# Editing a minibinder against a nucleoside diphosphate kinase regulator

Target, a nucleoside diphosphate kinase regulator from the PVC group: MKPRKLYVTQNDFERLQELLEGGGAVLNRDRKDLSALAEELKQATIVTPDSLPANVVTMNTRLRLMDLDTRQPFEMTVVFPQDADVDTGKVSIISPVGTAVLGYAEGDTIEWSVPAGTRRLQIEKILYQPEAAGDLHL

Starting binder: SQDEKMIELFKAKEKEIEALAKKGNKKAKKQAKKFRRLAKKVDKRMAEEGELTFDLFVLMHPLVFEGEQILLAAQ

Structure prediction before any mutation:
Amino acid sequence: MKPRKLYVTQNDFERLQELLEGGGAVLNRDRKDLSALAEELKQATIVTPDSLPANVVTMNTRLRLMDLDTRQPFEMTVVFPQDADVDTGKVSIISPVGTAVLGYAEGDTIEWSVPAGTRRLQIEKILYQPEAAGDLHL
Amino acid sequence: SQDEKMIELFKAKEKEIEALAKKGNKKAKKQAKKFRRLAKKVDKRMAEEGELTFDLFVLMHPLVFEGEQILLAAQ
């Protein structure tokens, strides 16, 4: 998997850095994807919300994923762990699928590798990006 | 299959979380509730169709991961 280029607001950078450099992510050495994300975050470009491309998955973005093998969709919102709620599709950034989608753009194809196997996913649509909507309190 | 492998991982973690919940761990009790709700949907789907939907396959991963974090914190 290629390193992604991350564009993050200052607030999200600080929250993600604290989260990914905390004990939880480091304690699970089977999560190479989290380690890769943490390294990519160190190289992130910090931008103002109005400078973020509207087609990119940011924290609290709602998106539609498509499983390219089964053609089944899944809607999710990428959230910080304290906001996770499976029943409303709010998926923690440190979960496997959350980690896989952050920073990618509408139309991008992702090879999602988990212990159960590998799936080809597409970010089919950004449904709501807080930065583009002016919801800067999230 | 990937579905069977995922279900195996999910059920194994559910069992560990239930054991910790029986010992009184509050986070494990909350997590066990989430496992039971999703397990009902998974069991029904497998009984009726023999395969998972994409949403079920995806959602089982966060619960397993969260369960691992709870178990590690309790050591």
């Amino acid at each position: 998997m290629k390193p992604r280029k991350l564009y993050v607001t200052q607030n999200d950078f600080e929250r993600l850095q604290e989260l990914l450099e905390g004990g939880g992510a480091v304690l699970n050495r089977d999560r190479k994807d989290l380690s890769a994300l943490a390294e990519e975050l160190k190289q992130a470009t910090i931008v103002t919300p109005d400078s973020l491309p509207a087609n990119v998955v940011t924290m609290n973005t709602r998106l539609r994923l498509m499983d390219l093998d089964t053609r089944q969709p899944f809607e999710m919102t990428v959230v910080f762990p304290q906001d996770a709620d499976v029943d409303t599709g709010k998926v923690s950034i440190i979960s496997p699928v959350g980690t896989a989608v952050l920073g990618y753009a509408e139309g991008d194809t992702i090879e999602w590798s988990v212990p159960a196997g590998t799936r080809r996913l597409q970010i089919e649509k950004i449904l709501y990006q807080p930065e583009a909507a002016g919801d800067l309190h999230l | 299959s990937q579905d069977e492998k995922m279900i195996e991982l999910f059920k194994a973690k559910e069992k560990e979380i239930e054991a910790l919940a029986k010992k009184g761990n509050k986070k494990a009790k909350k997590q066990a509730k989430k496992f039971r709700r999703l397990a009902k949907k998974v069991d029904k789907r497998m009984a009726e169709e023999g395969e998972l939907t994409f949403d079920l396959f995806v959602l089982m991963h966060p619960l397993v991961f969260e369960g691992e974090q709870i178990l590690l914190a309790a050591q």

All structures and binding effects described here were computed, not measured.

## 1. Glu68

The first candidate changed binder glutamate 68 to aspartate. Glu68, in the third helix, only grazed the target's Asn28. Predicted binding was essentially unchanged, so the starting design remained the incumbent. The shorter Asp68 made no steady target contact, and binder His61 lost touch with target Pro96. Position 68 seemed to contribute little.

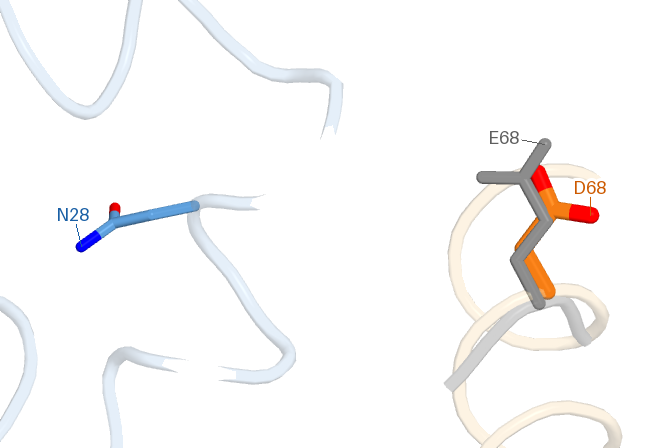
Glutamate 68 to aspartate near target Asn28, with the old side chain in gray, the new in orange and target residues in blue. The close-ups each come from a single predicted structure, whose polar contacts are dashed; the text follows the consensus of the predictions, so the two can differ.

## 2. Arg37 and Phe57

Two edits came together: arginine 37 to glutamine and phenylalanine 57 to glycine. Arg37 formed a salt bridge with target Asp87, while Phe57 lay against target Trp112, Ala116 and Arg119.

The calculation disfavored the pair and found no reliable binding mode. Losing the charge, losing the aromatic ring or loosening the helix with glycine could each have been responsible.

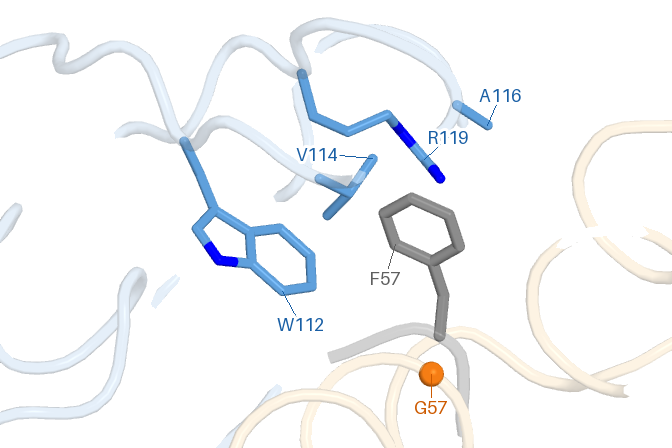
Phenylalanine 57 to glycine, with target Trp112, Val114, Ala116 and Arg119.

## 3. Asp55 and His61

This candidate changed aspartate 55 to phenylalanine and histidine 61 to asparagine, both in the third helix. Asp55 touched target Phe74, and His61 rested on target Pro96, Trp112 and Val114.

Predicted binding was weaker, and the binder's placement became uncertain. Asparagine may have covered that nonpolar patch less well, but the two effects could not be separated.

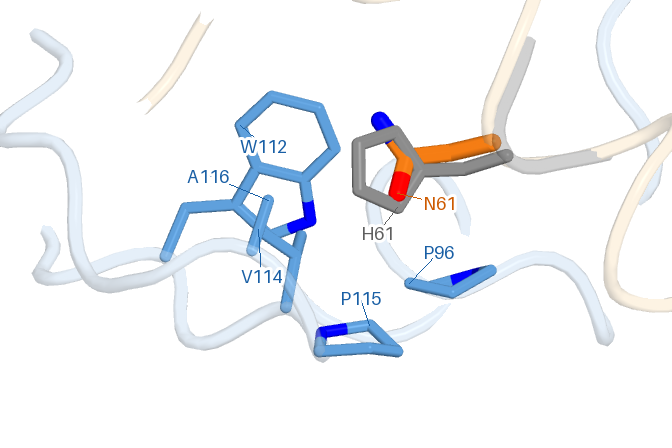
Histidine 61 to asparagine, with target Pro96, Trp112, Val114, Pro115 and Ala116.

## 4. Thr53 and His61

Threonine 53 to serine was paired with histidine 61 to serine. Thr53, in a loop, brushed target Gln72, while His61 covered the patch around target Trp112.

These edits were expected to reduce affinity. No dependable pose emerged, leaving no contacts to explain the decline.

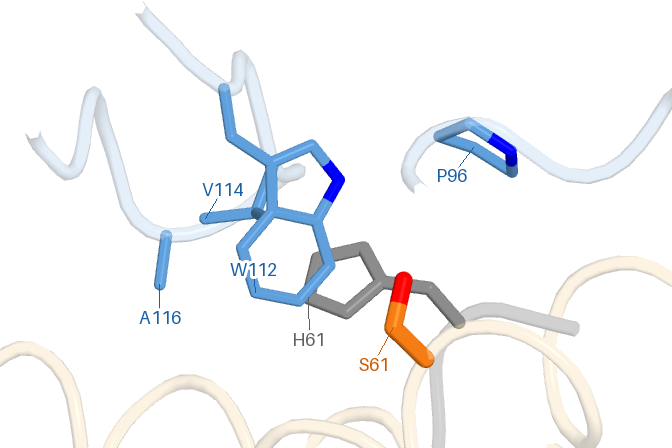
Histidine 61 to serine, with target Pro96, Trp112, Val114 and Ala116.

## 5. Gln2

In the first helix, glutamine 2 was changed to tryptophan. Gln2 lay against target Ala116 and Gly117 and hydrogen-bonded to Arg119 and the backbone of Thr118.

The edit was predicted to diminish binding, and the complex could not be modelled with confidence. A bulky, rigid ring may have fitted this site poorly.

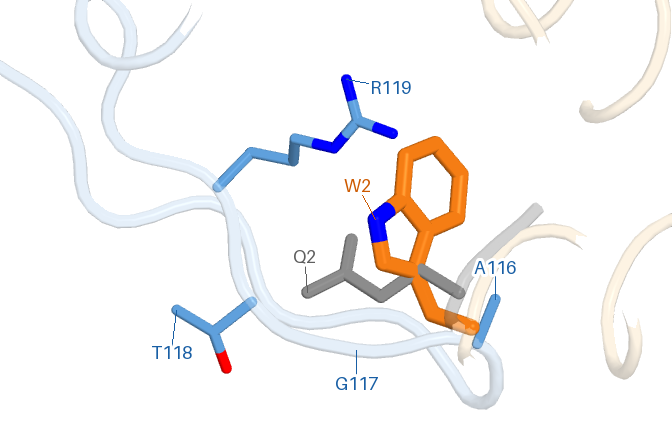
Glutamine 2 to tryptophan, laid onto the incumbent's pose beside target Ala116, Gly117, Thr118 and Arg119.

## 6. His61 and Leu63

Histidine 61 to serine was now combined with leucine 63 to tyrosine. His61 contacted target Pro96, Trp112 and Val114, whereas Leu63 hardly reached target Val86.

Predicted binding was far stronger, and this candidate became the incumbent. Ser61 kept Pro96 and Trp112, but Tyr63 had no steady partner. Binder Pro62 moved from target Ser95 to Pro96, and binder Val64 and Phe65 gained target Pro115 and Val114, respectively. Binder Phe57 lost target Ala116, and binder Leu59 lost target Phe74. The helix may have seated better, though the edited residues' own contacts did not explain the gain.

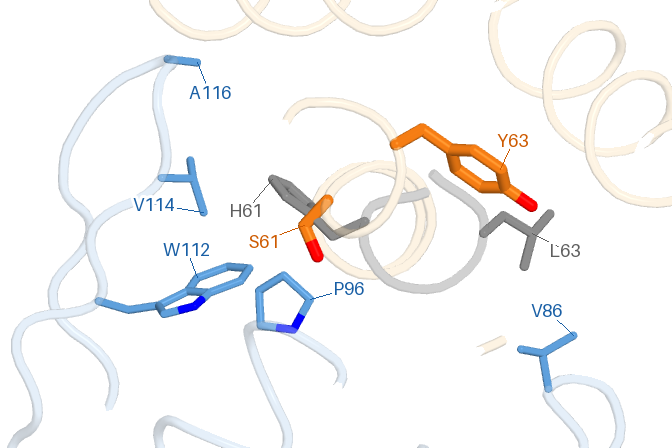
Histidine 61 to serine and leucine 63 to tyrosine, with target Val86, Pro96, Trp112, Val114 and Ala116.

## 7. Asp55

Aspartate 55, which leaned on target Phe74, was changed to serine. The calculation showed no clear preference, and the incumbent stayed. Ser55 still touched Phe74, and binder Gln69 picked up target Asn28. The negative charge appeared dispensable.

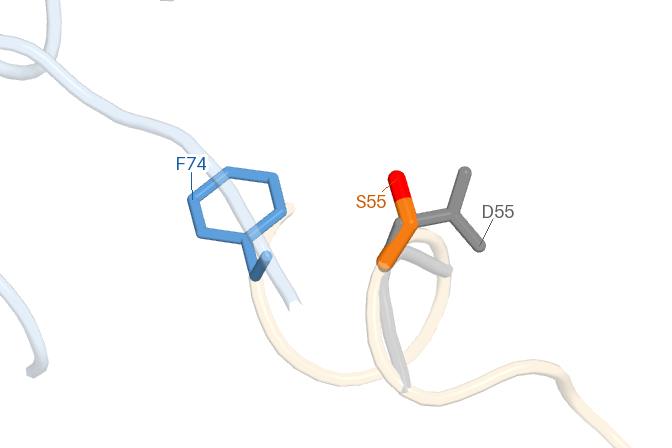
Aspartate 55 to serine beside target Phe74.

## 8. Tyr63

The next edit reverted tyrosine 63 to leucine while retaining Ser61. Tyr63 had no persistent contact with the target.

Predicted binding was much weaker, with no trustworthy pose. This isolated the tyrosine as important to the earlier gain, since Ser61 alone did not sustain it. The contacts offered no explanation, although an effect on the binder's own shape was possible.

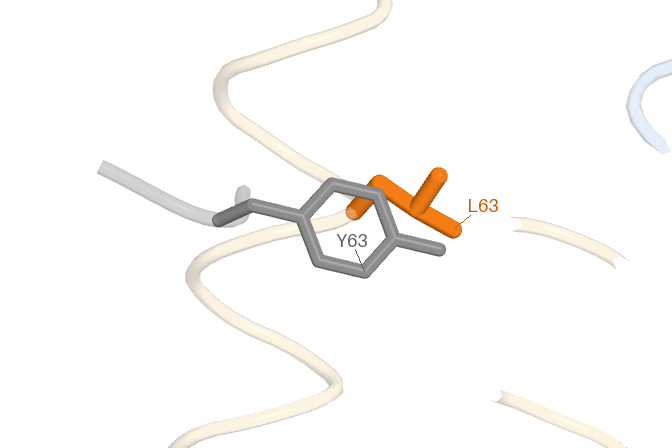
Tyrosine 63 to leucine, laid onto the incumbent's pose, with no target residue close enough to draw.

## 9. Gln75

At the binder's C-terminus, glutamine 75 was changed to asparagine. Gln75 skimmed target Ala84 and Val86. The edit was expected neither to help nor to hurt and was not kept. Asn75 made similarly faint contacts with target Pro81, Ala84 and Ser92, as might be expected of a loose chain end.

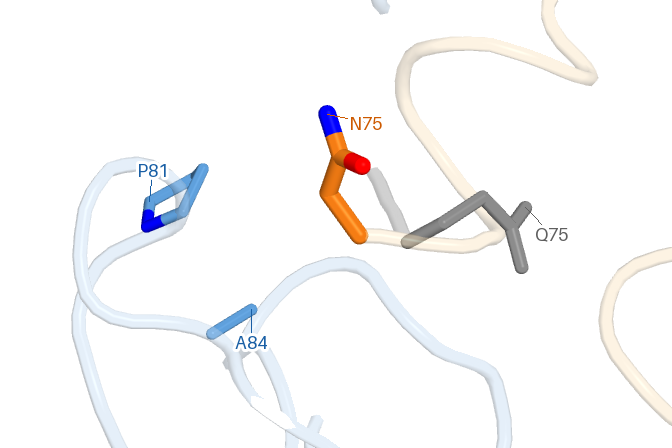
Glutamine 75 to asparagine near target Pro81 and Ala84.

## 10. Lys5 and Phe65

This candidate joined lysine 5 to arginine with phenylalanine 65 to methionine. Lys5 touched target Ala116, and Phe65 spanned target Asp30, Arg31, Pro96, Val114 and Pro115.

The combination was expected to hurt binding. Arg5 retained Ala116, but Met65 gave up Asp30 and Val114, and binder Glu66 lost a backbone hydrogen bond to target Asn28. A flexible chain may have been a poor substitute for the broad ring, though the arginine could also have contributed.

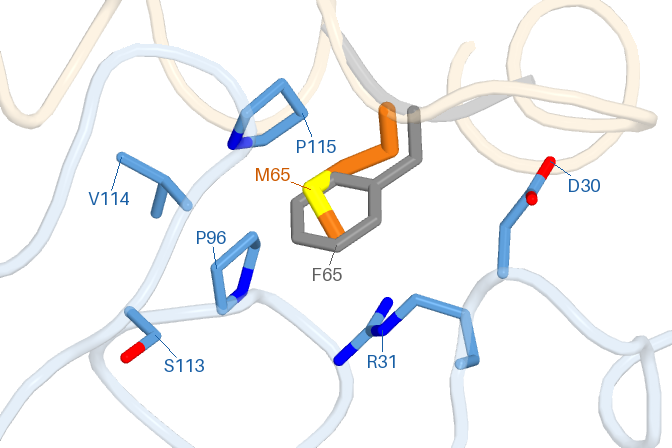
Phenylalanine 65 to methionine, with target Asp30, Arg31, Pro96, Val114 and Pro115.

## 11. Pro62

Within the third helix, proline 62 was changed to isoleucine. Pro62 sat against target Pro96.

The edit was predicted to boost binding and was carried into a new incumbent. The pose shifted, placing Ile62 against target Val86, Val91 and Val97. Binder Leu59 traded target Val86 for Phe74, while binder Tyr63 and Phe65 reached target Val86 and Ile94, respectively.

The branched hydrocarbon probably suited this valine cluster, and replacing proline restored a backbone amide that could steady the helix. These benefits apparently outweighed the loss of binder Gln2's hydrogen bond to target Arg119 and binder Arg37's salt bridge to target Asp87.

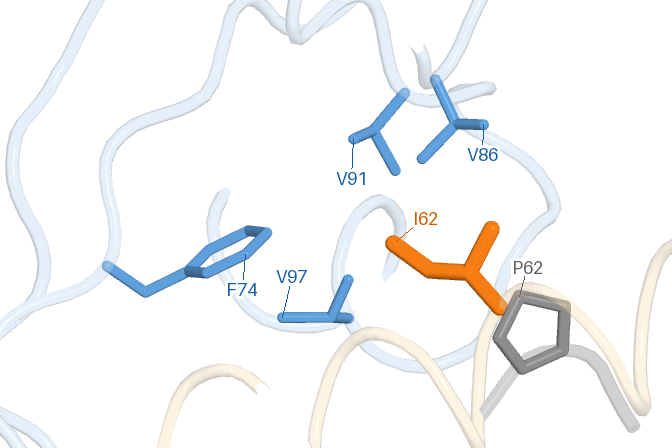
Proline 62 to isoleucine, with the old binder laid onto the new pose beside target Phe74, Val86, Val91 and Val97.

## 12. Leu59

Leucine 59, which rested on target Phe74, was changed to tryptophan. The calculation disfavored this candidate. Trp59 reached target Val86, Gly89 and Val91 as well as Phe74, but binder Ile62 lost Val86. The large ring probably competed with its neighbor for the same surface, so wider contact did not mean a better fit.

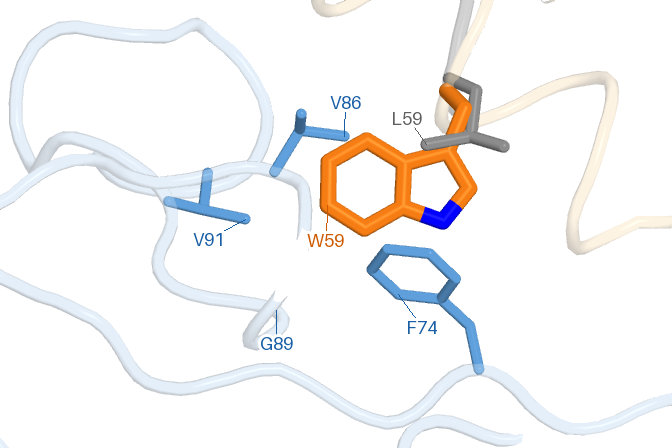
Leucine 59 to tryptophan, with target Phe74, Val86, Gly89 and Val91.

## 13. Ser61 and Tyr63

Serine 61 to valine accompanied tyrosine 63 to arginine. Ser61 touched target Trp112, and Tyr63 lay on target Val86.

Predicted binding held about level, leaving the incumbent in place. Val61 added target Pro96 and Val114. Arg63 kept Val86 and formed a salt bridge with target Asp87, as did binder Arg37. These additions may have offset the loss of the ring, and tyrosine was evidently not the only workable residue in this setting.

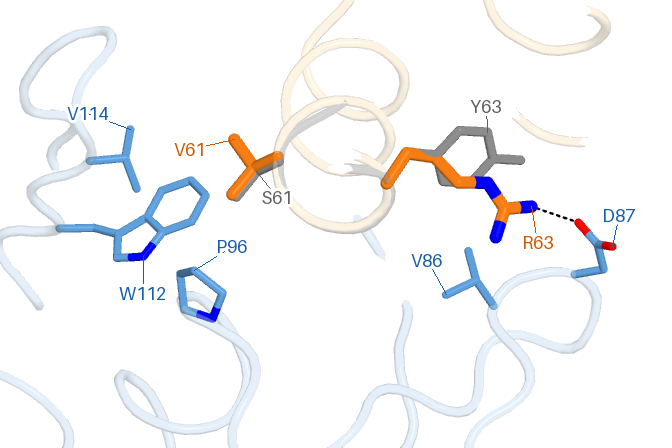
Serine 61 to valine and tyrosine 63 to arginine, with target Val86, Asp87, Pro96, Trp112 and Val114.

## 14. Lys5 and Phe65

Lysine 5 to arginine was tried with phenylalanine 65 to valine. Lys5 now contacted target Pro115 and Ala116, and Phe65 covered target Ile94, Ser95 and Pro96.

The pair was expected to reduce affinity. Arg5 kept only Ala116 and Val65 only Pro96, while binder Leu59 and Ile62 lost target Phe74 and Val97, respectively. Valine was plausibly too small, but both replacements of Phe65 had come with Arg5, so the cause remained unresolved.

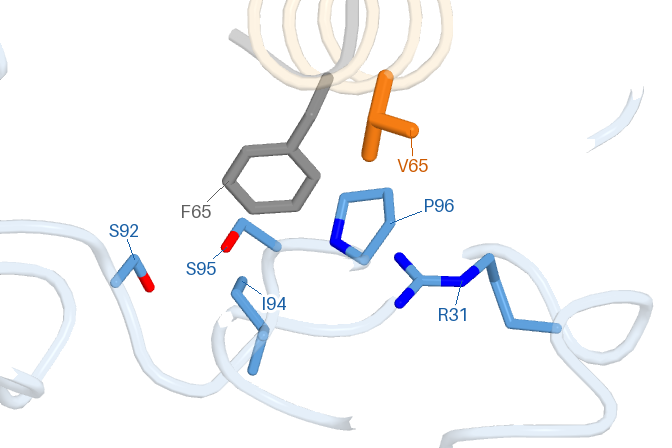
Phenylalanine 65 to valine, with target Arg31, Ser92, Ile94, Ser95 and Pro96.

## 15. Lys5

Lysine 5, lying against target Pro115 and Ala116, was changed to asparagine. Little difference in affinity was predicted, and the lysine was retained. Asn5 gave up Pro115 but touched Ala116 and hydrogen-bonded to its backbone, apparently an even exchange. The site did not seem to need a positive charge.

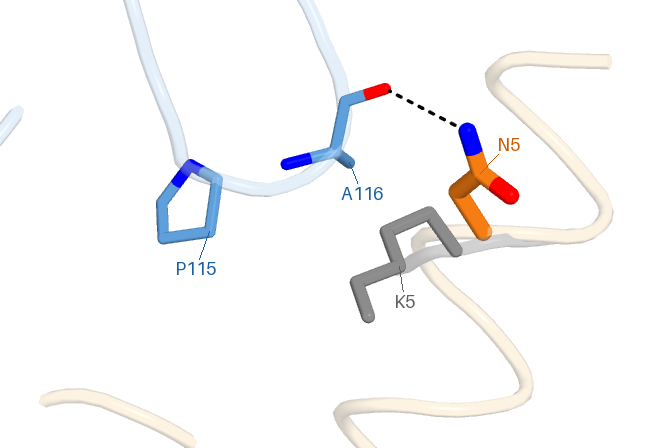
Lysine 5 to asparagine beside target Pro115 and Ala116.

## 16. Asp55

Aspartate 55, still touching target Phe74, was changed to tyrosine. The calculation rated this candidate on a par with the incumbent, which stayed. Tyr55 met Phe74, but binder Leu59 lost that contact, so the ring may simply have taken over from a neighbor.

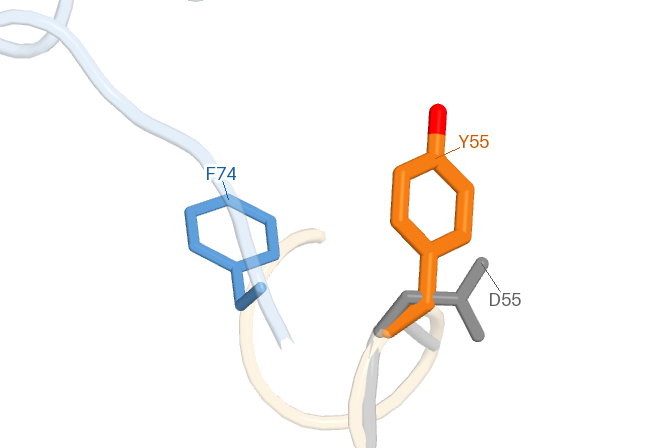
Aspartate 55 to tyrosine beside target Phe74.

## 17. Gln2 and Thr53

Glutamine 2 to methionine was combined with threonine 53 to aspartate. Gln2 touched target Val114 and hydrogen-bonded to the Thr118 backbone, while Thr53 grazed target Gln72.

Predicted binding scarcely moved, and neither edit was adopted. Met2 lay against target Val114, Gly117 and Arg119, Asp53 remained marginal, and binder Phe54 gained target Arg119. Packing by a slender, flexible chain may have compensated for the missing hydrogen bond.

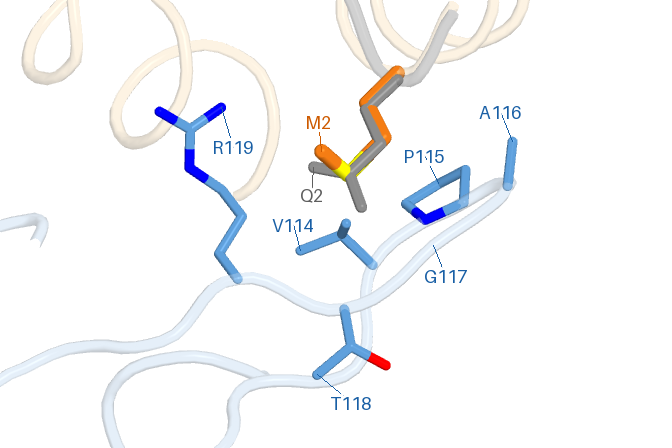
Glutamine 2 to methionine, with target Val114, Pro115, Ala116, Gly117, Thr118 and Arg119.

## The resulting design

The best design was candidate 11, carrying histidine 61 to serine, proline 62 to isoleucine and leucine 63 to tyrosine. Its interface was modelled with confidence, and its predicted binding was far stronger than the starting binder's.

Final binder: SQDEKMIELFKAKEKEIEALAKKGNKKAKKQAKKFRRLAKKVDKRMAEEGELTFDLFVLMSIYVFEGEQILLAAQ

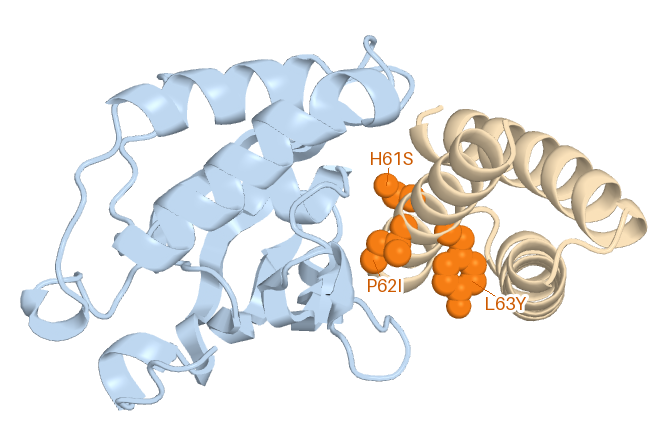
The final complex, with the target in pale blue, the binder in pale orange and side chains that differ from the start as orange spheres.

## What the target wanted from a binder

The predictions favored a largely nonpolar face on the binder's third helix. Phe54 lay against target Asp67, Gln72, Pro73, Phe74 and Leu121, and Val58 bridged target Phe74 and Trp112, although neither binder residue was varied. Phe57 beside target Trp112 and Phe65 over target Ile94 to Pro96 seemed worth keeping aromatic, with the caveat that both were replaced only in paired edits.

The clearest computed preferences were for branched, hydrophobic isoleucine over proline at binder position 62, facing the target's valines, and tyrosine over leucine at 63. Serine at 61 was accepted alongside Tyr63, as was valine alongside Arg63.

The first helix supplied further contacts along target Val114 to Arg119, including a salt bridge from binder Asp3 to Arg119, and tolerated methionine at 2 and asparagine at 5. The edits at binder positions 68 and 75, and the single edits at 55, made little predicted difference. The calculations argued against tryptophan at 2 or 59, and against assuming that extra contacts or salt bridges would by themselves improve binding.